# An antibody Fv against a heavy metal translocating P-type ATPase

This site on the heavy metal translocating P-type ATPase from Gloeothece mixes exposed hydrophobic side chains with acids, bases and amides. A binder has to cover the nonpolar surface while leaving the polar groups a partner or access to water.

Target sequence, possibly a single domain: MEYDVVHQVPGRVRYRIPQLAHDPELVENLQFLLGREEYVTEVRIKPFASSLVVSYQTESLSAEKVQTQLENLFKIADLVFPKEVQKKP

Starting Fv: VH: EVQLVESGGGLVQPGGSLRLSCAASGFTVSDYWIHWVRQAPGKGLEWVARIKSDTGKIRYADSVKGRFTISADTSKNTAYLQMNSLRAEDTAVYYCARFNEDDENPLTGFLYWGQGTLVTVSS VL: DIQMTQSPSSLSASVGDRVTITCRASQDLSVLSGYALAWYQQKPGKAPKLLIYWATTLQSGVPSRFSGSGSGTDFTLTISSLQPEDFATYYCQQYLGGDATFGQGTKVEIK

A model of the two together, with the target as the first chain:
């Protein structure tokens, strides 16, 4: 998965991910995976703008470690199966 | 019970073609990534390709790009590896494999493997 | 592309020995509050058997003498008391990248 860091400040990072514009399963997988991460406080995805914004805690992980975990999560996001994420609250 | 059964291996000359099958039971092939992993005689494991057939997503190792094609037929619950332009270094046992997934751990390694099918590329 | 390096390539040990095998990744494997790393056992003529995933989690049905440890790029498989059925080849594997790559293997032989 191709991505670029567009903007970042402590506690917030914006990625450009072209695949978001044509892969609704990726969007769904990213929302599921990021929603499970305790260090993540907010997620905004604008698929047609190829934009992902992640807000995160700075208390327990450095910005560098958060960025490493986010970018590694991008590598596995295609491997998450929608069947296991079909939760009915 | 989840099972994977490979077939289609055999002896083929360099430059030849062969199609491997991975017949699945106990799960629906289109719901999961199906992987091919090979092992040359006396050597280690090498990942080859993967497919998620419901989304059409496919990935190949650089060593096989342009020569191998992974596909699936959901009506037969079977994945395939079409191998063209075969070389001596493609000689291996070919396994198909699937991740073990649960609600807590979506990626849990390759729990499910077939028995393997031997491909020998020799003059 | 993530390279996996195992050490040693082979070792000789006796029943009852404690055995350690190490694995180094070329990149940090941190993801989902764990590490995308698995360990497999393989006996001749058989498919690999999953022992450990997420670096430390023991697969169901695997004996408790097997354990995984490590973090970041450096990981270890430990067999606390080697049994006759444990003589096999062991592989680590990263599954973080799309191209799941394996270490070259460690053959554990009878001394």

Nothing here is measured: the structures are computed, and every outcome is inferred from them. HC and LC mark the binder's heavy and light chains, and residues without a chain label belong to the target. Numbering runs sequentially along each chain and follows no antibody scheme.

At the start, CDR-L1 lies against the target helix carrying Gln69, Asn72 and Ile76. The heavy chain covers the loop from Asp78 to Phe81 and reaches Arg36. Each design is compared with the baseline, the best design so far, and its replacements carry forward only if it becomes the new baseline.

## CDR-L1 and the Asn72 helix

Design 1 changes HC Tyr32, LC Leu29 and LC Leu32 all to Phe, and scores below the baseline. LC Phe32 leaves the leucine's partners, Leu33 and Ile76, for a patch that includes Tyr39, Val40 and Leu70, so the ring may fit the original spot poorly. HC Phe32 moves from Phe81 to Pro82, while LC position 29 still only grazes Asn72.

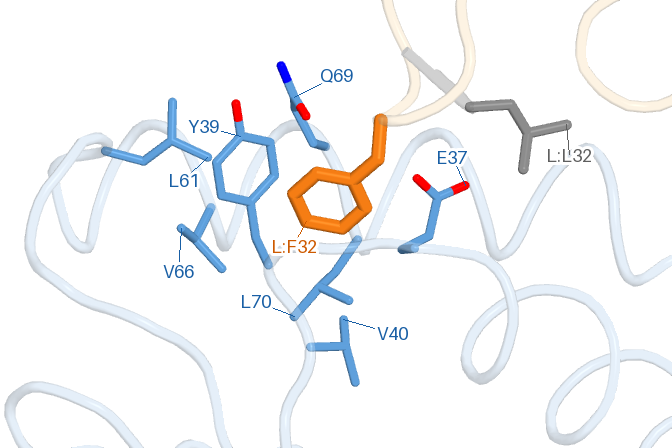
LC Leu32 to Phe near Glu37, Tyr39, Val40 and Leu70, with the old side chain gray, the new one orange and target residues blue. These views use one predicted model apiece and draw its polar contacts as dashes; the discussion ignores those that don't recur across predictions.

Design 2, HC Tyr32 to Val with LC Val31 to Asn, is a large predicted loss. The old residues lie against Phe81 and against Asn72, Leu73 and Ile76, respectively. An amide plausibly suits that mostly nonpolar helix face badly, but the complex is too uncertain to show new contacts.

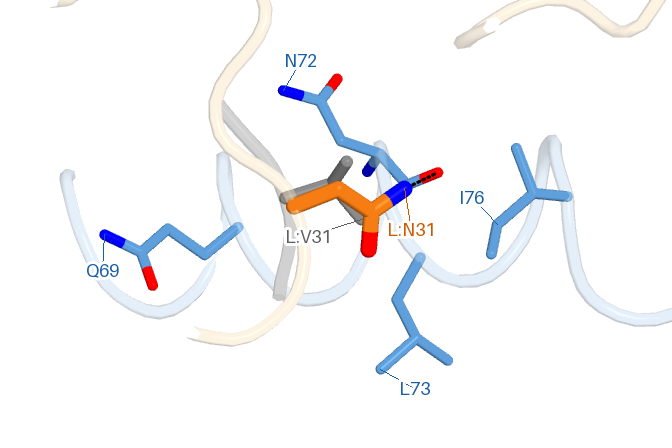
LC Val31 to Asn beside Asn72, Leu73 and Ile76.

Design 3 combines HC Thr55 to Val with LC Ser30 to Gln and is a poorer predicted binder. The glutamine only repeats the serine's contact with Gln69 and backbone hydrogen bond to Asn72. HC Val55 loses a faint touch on Glu25, and LC Asp28 comes away from Thr68.

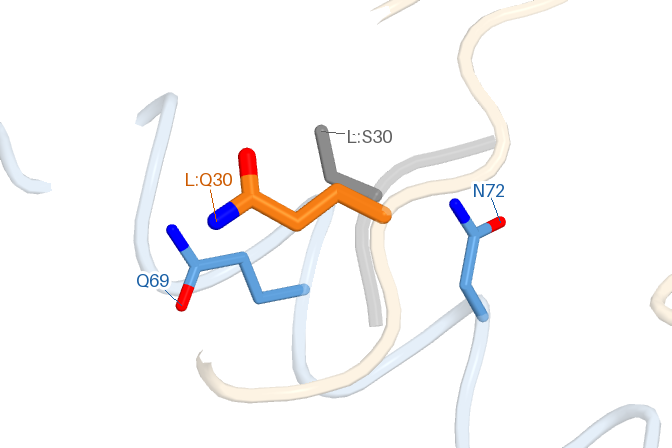
LC Ser30 to Gln beside Gln69 and Asn72.

## CDR-H3 and the neighbouring light-chain loops

Design 4 takes HC Asn100 to Glu and HC Glu101 to Ser. It scores above the baseline and takes its place. HC Glu101 sits close to Glu84, whereas the serine hydrogen bonds to the Phe81 backbone, probably trading repulsion for a useful contact. HC position 100 has no lasting contact either way, though it could affect the loop's shape.

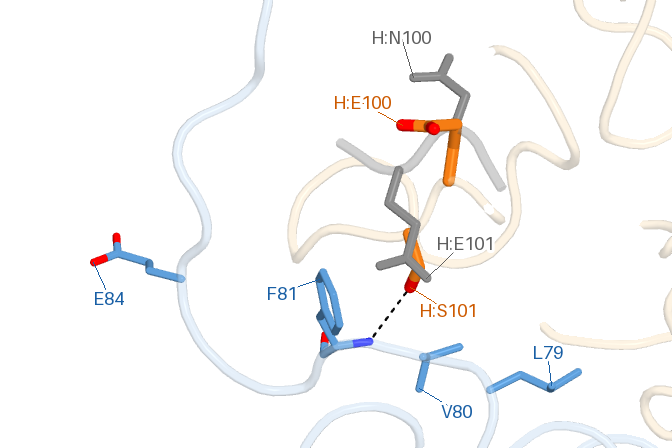
HC Glu101 to Ser and HC Asn100 to Glu, with Val80, Phe81 and Glu84.

In design 5, LC Val31 to Ile and LC Leu96 to Ile are together predicted to be harmful. The first still meets Asn72, Leu73 and Ile76, and the second Asn72 and Lys75. These unchanged partners leave the result unexplained.

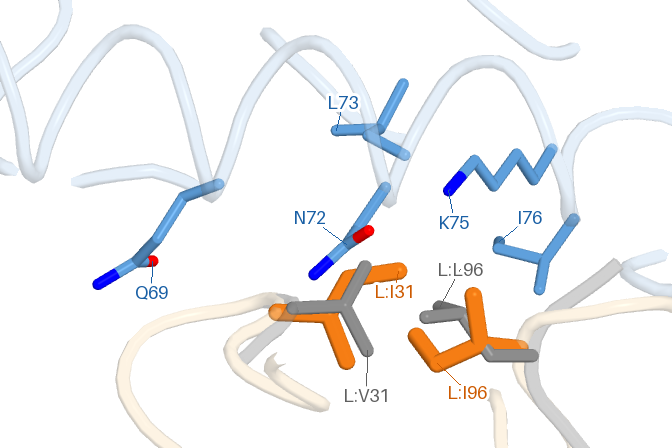
LC Val31 to Ile and LC Leu96 to Ile, with Asn72, Leu73, Lys75 and Ile76.

Design 6 pairs HC Phe27 to Tyr with HC Pro106 to Asp and scores far below the baseline. The proline rests against Arg36 and Val80, and the aspartate exchanges that for a salt bridge to Arg36. The charge pair seems a poor substitute for a rigid, nonpolar ring. HC position 27 stays off the target, although nearby HC Tyr32 loses Phe81.

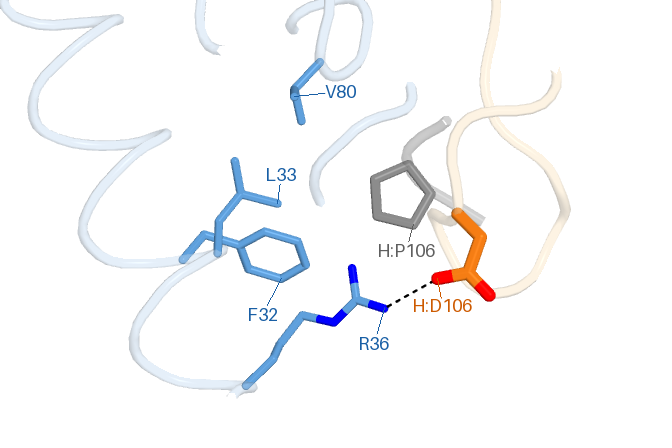
HC Pro106 to Asp among the target's Phe32, Leu33, Arg36 and Val80.

Design 7, HC Ser101 to Glu with LC Ser33 to Gly, is a predicted loss. The glutamate keeps the bond to the Phe81 backbone, but CDR-H3 loses contacts with the target's Phe32 and Arg36. LC Gly33 gives up the serine's hydrogen bonds to Glu37 and Gln69, so either replacement could be responsible.

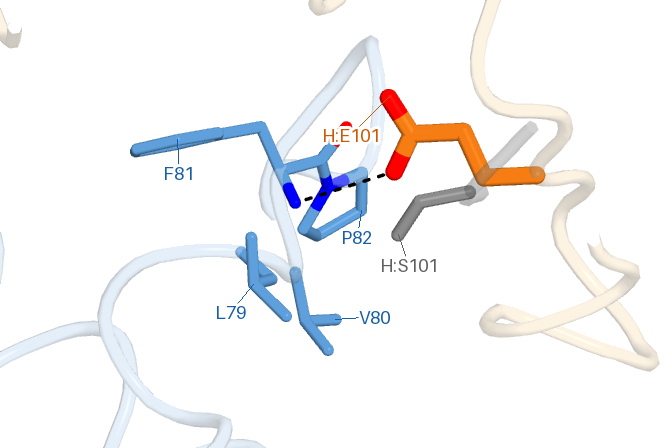
HC Ser101 to Glu beside Leu79, Val80, Phe81 and Pro82.

With HC Phe99 to Tyr and LC Leu32 to Arg, design 8 is a much poorer predicted binder. The arginine forms a salt bridge with Glu37, but leaves Leu33 and brings its positive charge close to Arg36. The binder shifts, and HC Pro106 loses Arg36 and Val80. HC Tyr99 drops a marginal contact with Leu79.

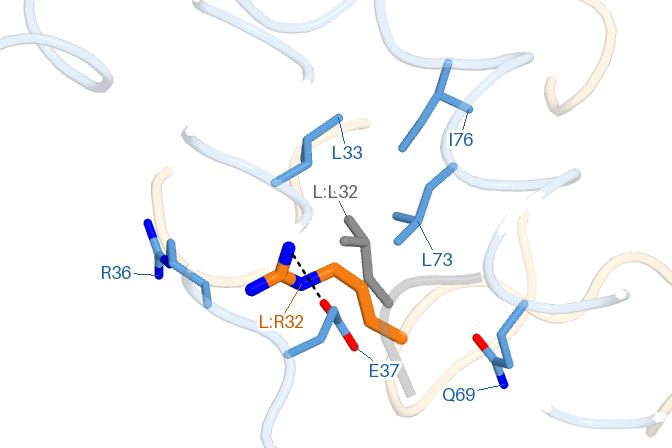
LC Leu32 to Arg among Leu33, Arg36, Glu37 and Leu73.

## Around Gln69, Glu37 and Phe81

Design 9 brings LC Ser30 to Leu and LC Tyr95 to Phe, a predicted gain that becomes the baseline. LC Leu30 keeps the backbone bond to Asn72 and adds contact with Gln69, while LC Leu32 picks up Leu73. Better nonpolar coverage of the helix is a plausible cause. LC position 95 only brushes the target with either ring.

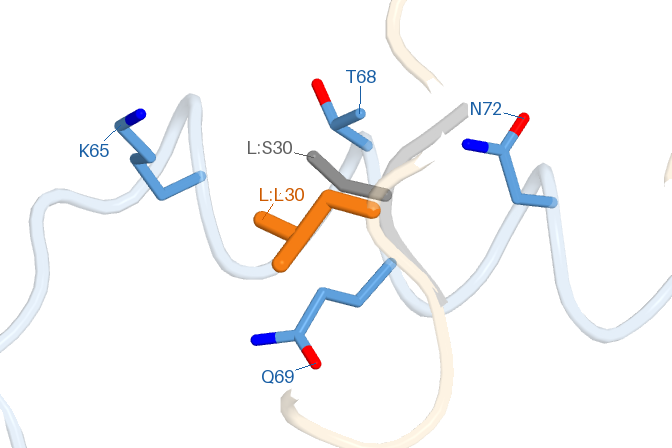
LC Ser30 to Leu alongside Lys65, Thr68, Gln69 and Asn72.

Design 10, HC Ser101 to Leu with LC Ser33 to Asn, scores below the baseline. The leucine lies against Phe81 but has no hydroxyl for its backbone. The asparagine merely skims Glu37 and Gln69, where the serine makes hydrogen bonds. Lost polar contacts at both sites may account for the result.

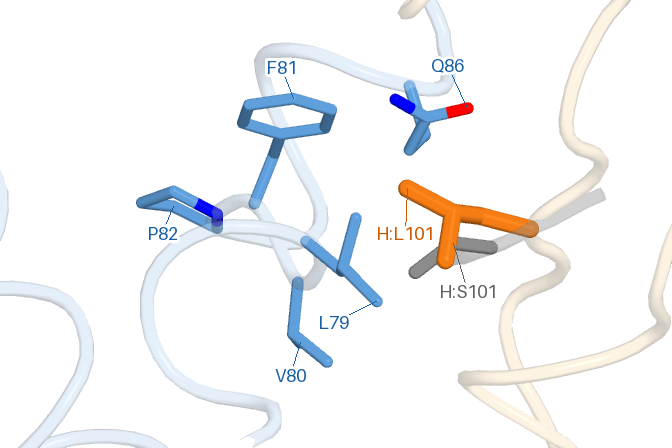
HC Ser101 to Leu near Val80, Phe81, Pro82 and Gln86.

Design 11 changes LC Asp28 to Asn and LC Ser33 to Arg, and is predicted to be very harmful. LC Asn28 retains its backbone bond to Asn72 but loses Thr68. The arginine pairs with Glu37 and bonds to the Arg36 backbone, yet loses the bond to Gln69. As in design 8, an added cation lands near the charge of Arg36, which may offset the salt bridge.

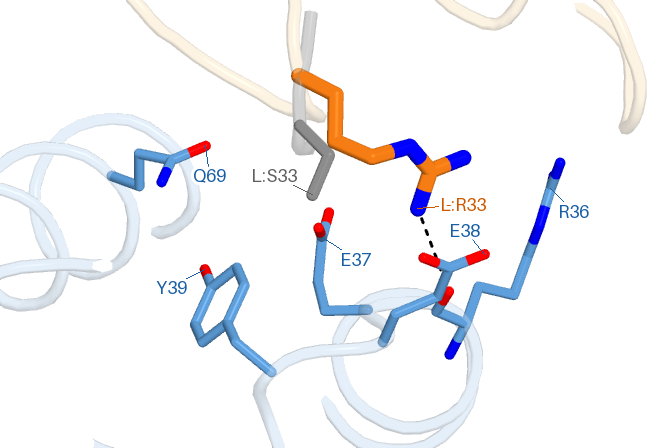
LC Ser33 to Arg near Arg36, Glu37 and Gln69.

Design 12 carries HC Asp31 to Gly, HC Glu104 to Ile and LC Leu29 to Asn, and is a poorer predicted binder. HC Gly31 loses glancing contacts with Phe81 and Lys83, HC Ile104 still grazes Arg36, and LC Asn29 gains a backbone bond to Asn72. With mixed changes elsewhere, the contacts offer no clear cause.

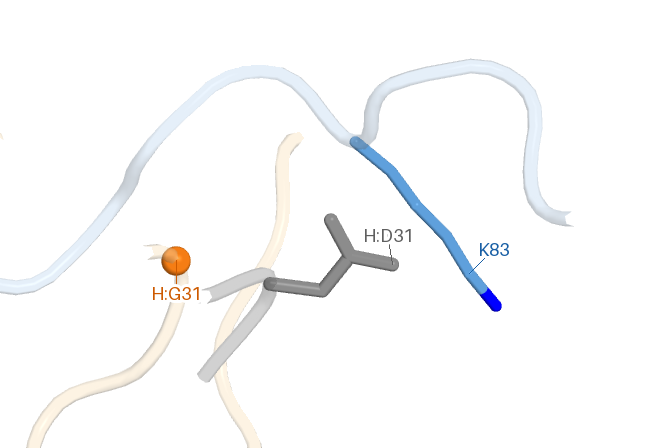
HC Asp31 to Gly near Lys83.

In design 13, HC Ser101 to Phe and LC Leu30 to Ser give a predicted loss. The ring lies against Phe81 at the expense of the hydrogen bond there. LC Ser30 finds a hydrogen bond to Lys65 but lacks the leucine's contact with Gln69, and LC Leu32 swaps Leu73 for Ile76.

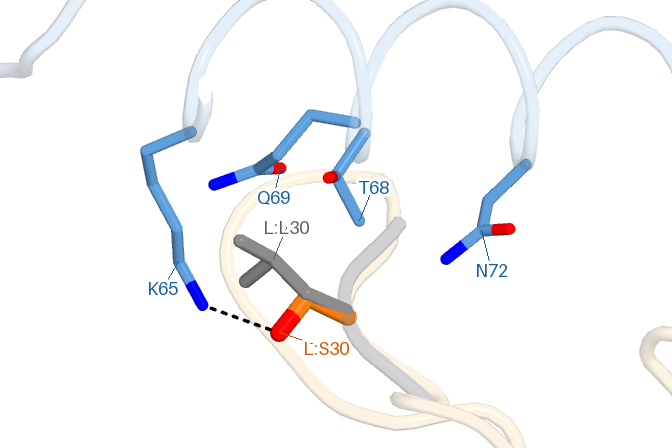
LC Leu30 to Ser alongside Lys65, Thr68, Gln69 and Asn72.

## The Arg36 edge and CDR-L1

Design 14 combines HC Phe99 to Met, HC Glu104 to Tyr and LC Thr56 to Ser. The set is predicted to be helpful and becomes the baseline. HC position 104 only brushes Arg36 before and after, and the other two make no steady contact. HC Leu107 gains Leu79 while HC Trp33 loses a bond to that residue's backbone, so the reason remains unclear.

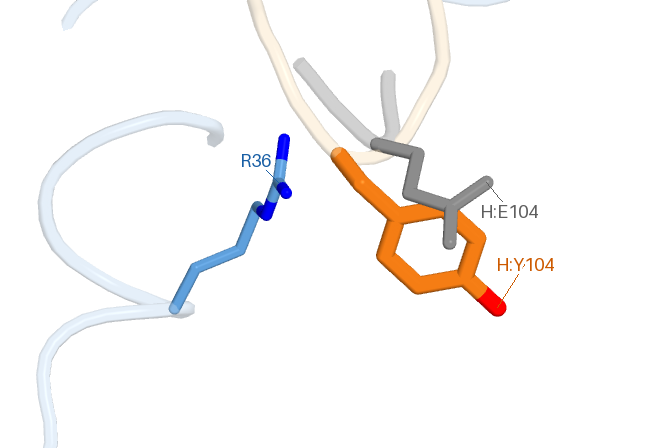
HC Glu104 to Tyr beside Arg36.

Design 15 returns HC Tyr104 to Glu and LC Leu30 to Ser, and scores below the baseline. Little changes at HC position 104. The serine keeps Gln69 and Asn72 but no longer reaches Lys65, and LC Leu32 again loses Leu73, consistent with a preference for leucine at LC position 30.

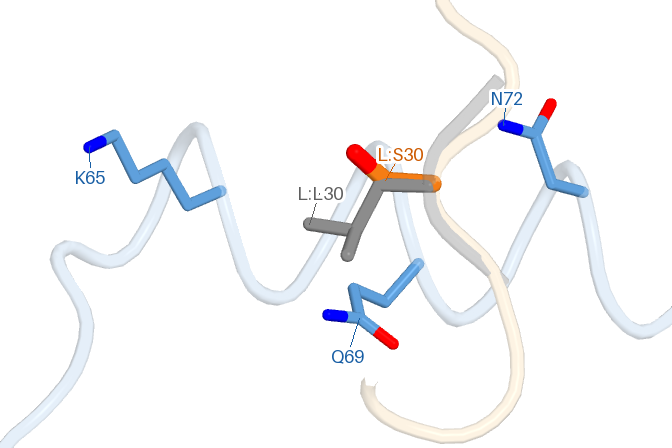
LC Leu30 to Ser near Lys65, Gln69 and Asn72.

Design 16, HC Asp31 to Glu with LC Leu32 to Thr, is a large predicted loss. HC position 31 stays at the fringe of Phe81. The threonine keeps Leu73 but leaves Leu33 and hydrogen bonds to Glu37, while LC Ser33 loses its bonds to Glu37 and Gln69. The shorter, polar residue may both uncover nonpolar surface and disturb its neighbour.

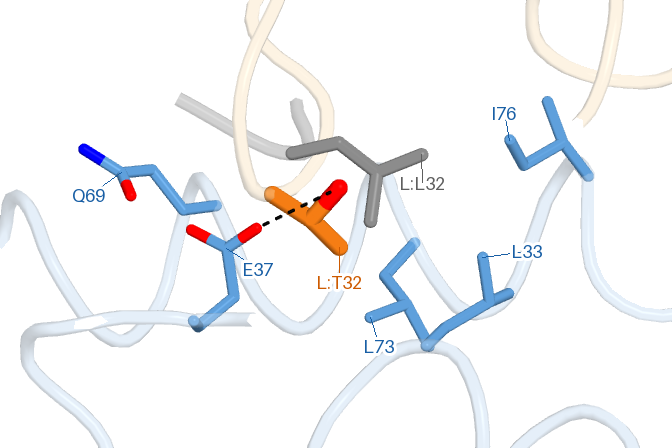
LC Leu32 to Thr among Leu33, Glu37, Gln69 and Leu73.

Replacing LC Gln27 with Arg and LC Ser33 with Gly makes design 17 a poorer predicted binder. The glutamine hydrogen bonds to Lys75, whereas the arginine bonds to Asn72 and places a like charge beside that lysine. The glycine again forfeits the bonds to Glu37 and Gln69.

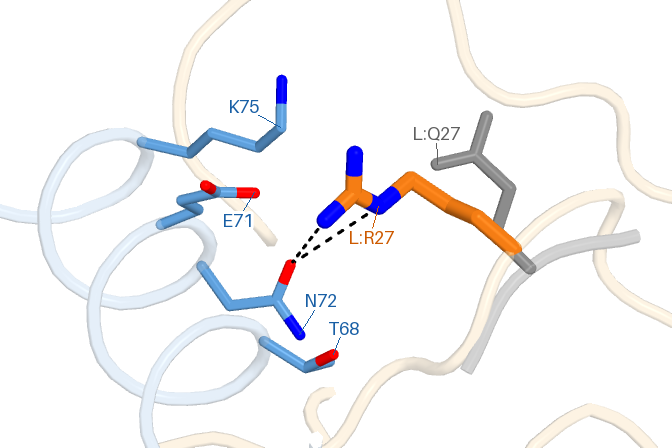
LC Gln27 to Arg near Glu71, Asn72 and Lys75.

## CDR-H1 and the Asp78 loop

Design 18 takes HC Trp33 to Val and HC Asp102 to Asn. It scores above the baseline, and both replacements are kept. The tryptophan covers Asp78 and Leu79 and bonds to the Asp78 backbone, while the valine hardly reaches the target. However, HC Lys52 gains Leu79 and a salt bridge to Glu25, and HC Asp54 meets Phe81, perhaps because CDR-H2 has more room. HC Asn102 now grazes Glu84 and Val85, an approach that losing its charge may ease.

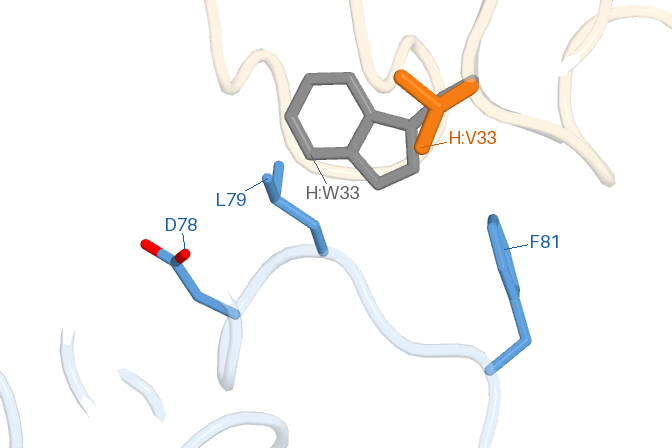
HC Trp33 to Val beside Asp78, Leu79 and Phe81.

## The whole interface

Design 18 is the best overall and a far better predicted binder than the start, with a confidently modelled interface. It carries HC Val33, HC Met99, HC Glu100, HC Ser101, HC Asn102 and HC Tyr104, along with LC Leu30, LC Ser56 and LC Phe95.

Final Fv: VH: EVQLVESGGGLVQPGGSLRLSCAASGFTVSDYVIHWVRQAPGKGLEWVARIKSDTGKIRYADSVKGRFTISADTSKNTAYLQMNSLRAEDTAVYYCARMESNDYNPLTGFLYWGQGTLVTVSS VL: DIQMTQSPSSLSASVGDRVTITCRASQDLLVLSGYALAWYQQKPGKAPKLLIYWASTLQSGVPSRFSGSGSGTDFTLTISSLQPEDFATYYCQQFLGGDATFGQGTKVEIK

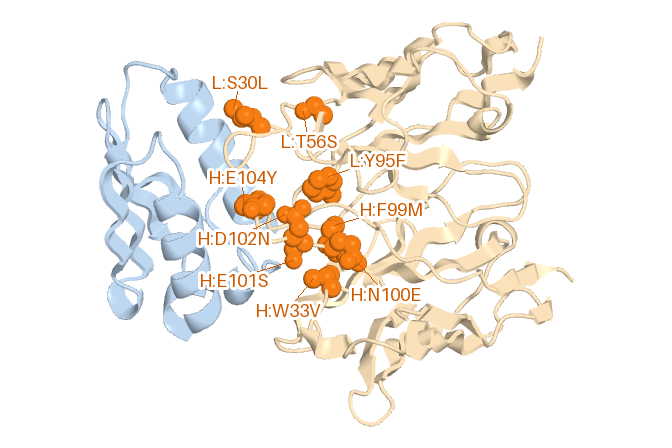
The final complex, with the target pale blue, the binder pale orange and side chains that differ from the start as orange spheres.

Every design changes more than one residue, so preferences at single positions are inferences. Along the target's helices, the predictions favor aliphatic side chains in CDR-L1: LC Leu30 on Lys65 and Gln69, LC Val31 on Leu73 and Ile76, and LC Leu32 on Leu33 and Leu73. Hydrogen bonds frame this patch, from LC Ser33 to Glu37 and Gln69, from LC Gln27 to Lys75, and from the loop's backbone to Asn72.

On the heavy chain, they favor nonpolar HC Pro106 against Leu33 and Val80, and a small, neutral hydrogen bonder at HC position 101, where serine bonds to Glu84 in the final model. Tryptophan appears dispensable at HC position 33. HC Lys52 and HC Lys57 pair with Glu25 and Asp23, and HC Leu107 covers Ile76, though no design tests alternatives to these three.

The predictions disfavor arginine near Arg36 or Lys75, acidic or bulky residues at HC position 101, aromatic or polar residues at LC position 32, and loss of the serine at LC position 33. They also favor keeping existing packing and hydrogen bonds over trading them for a charge pair, since all three designs in which a replacement itself forms a salt bridge score far below their baselines.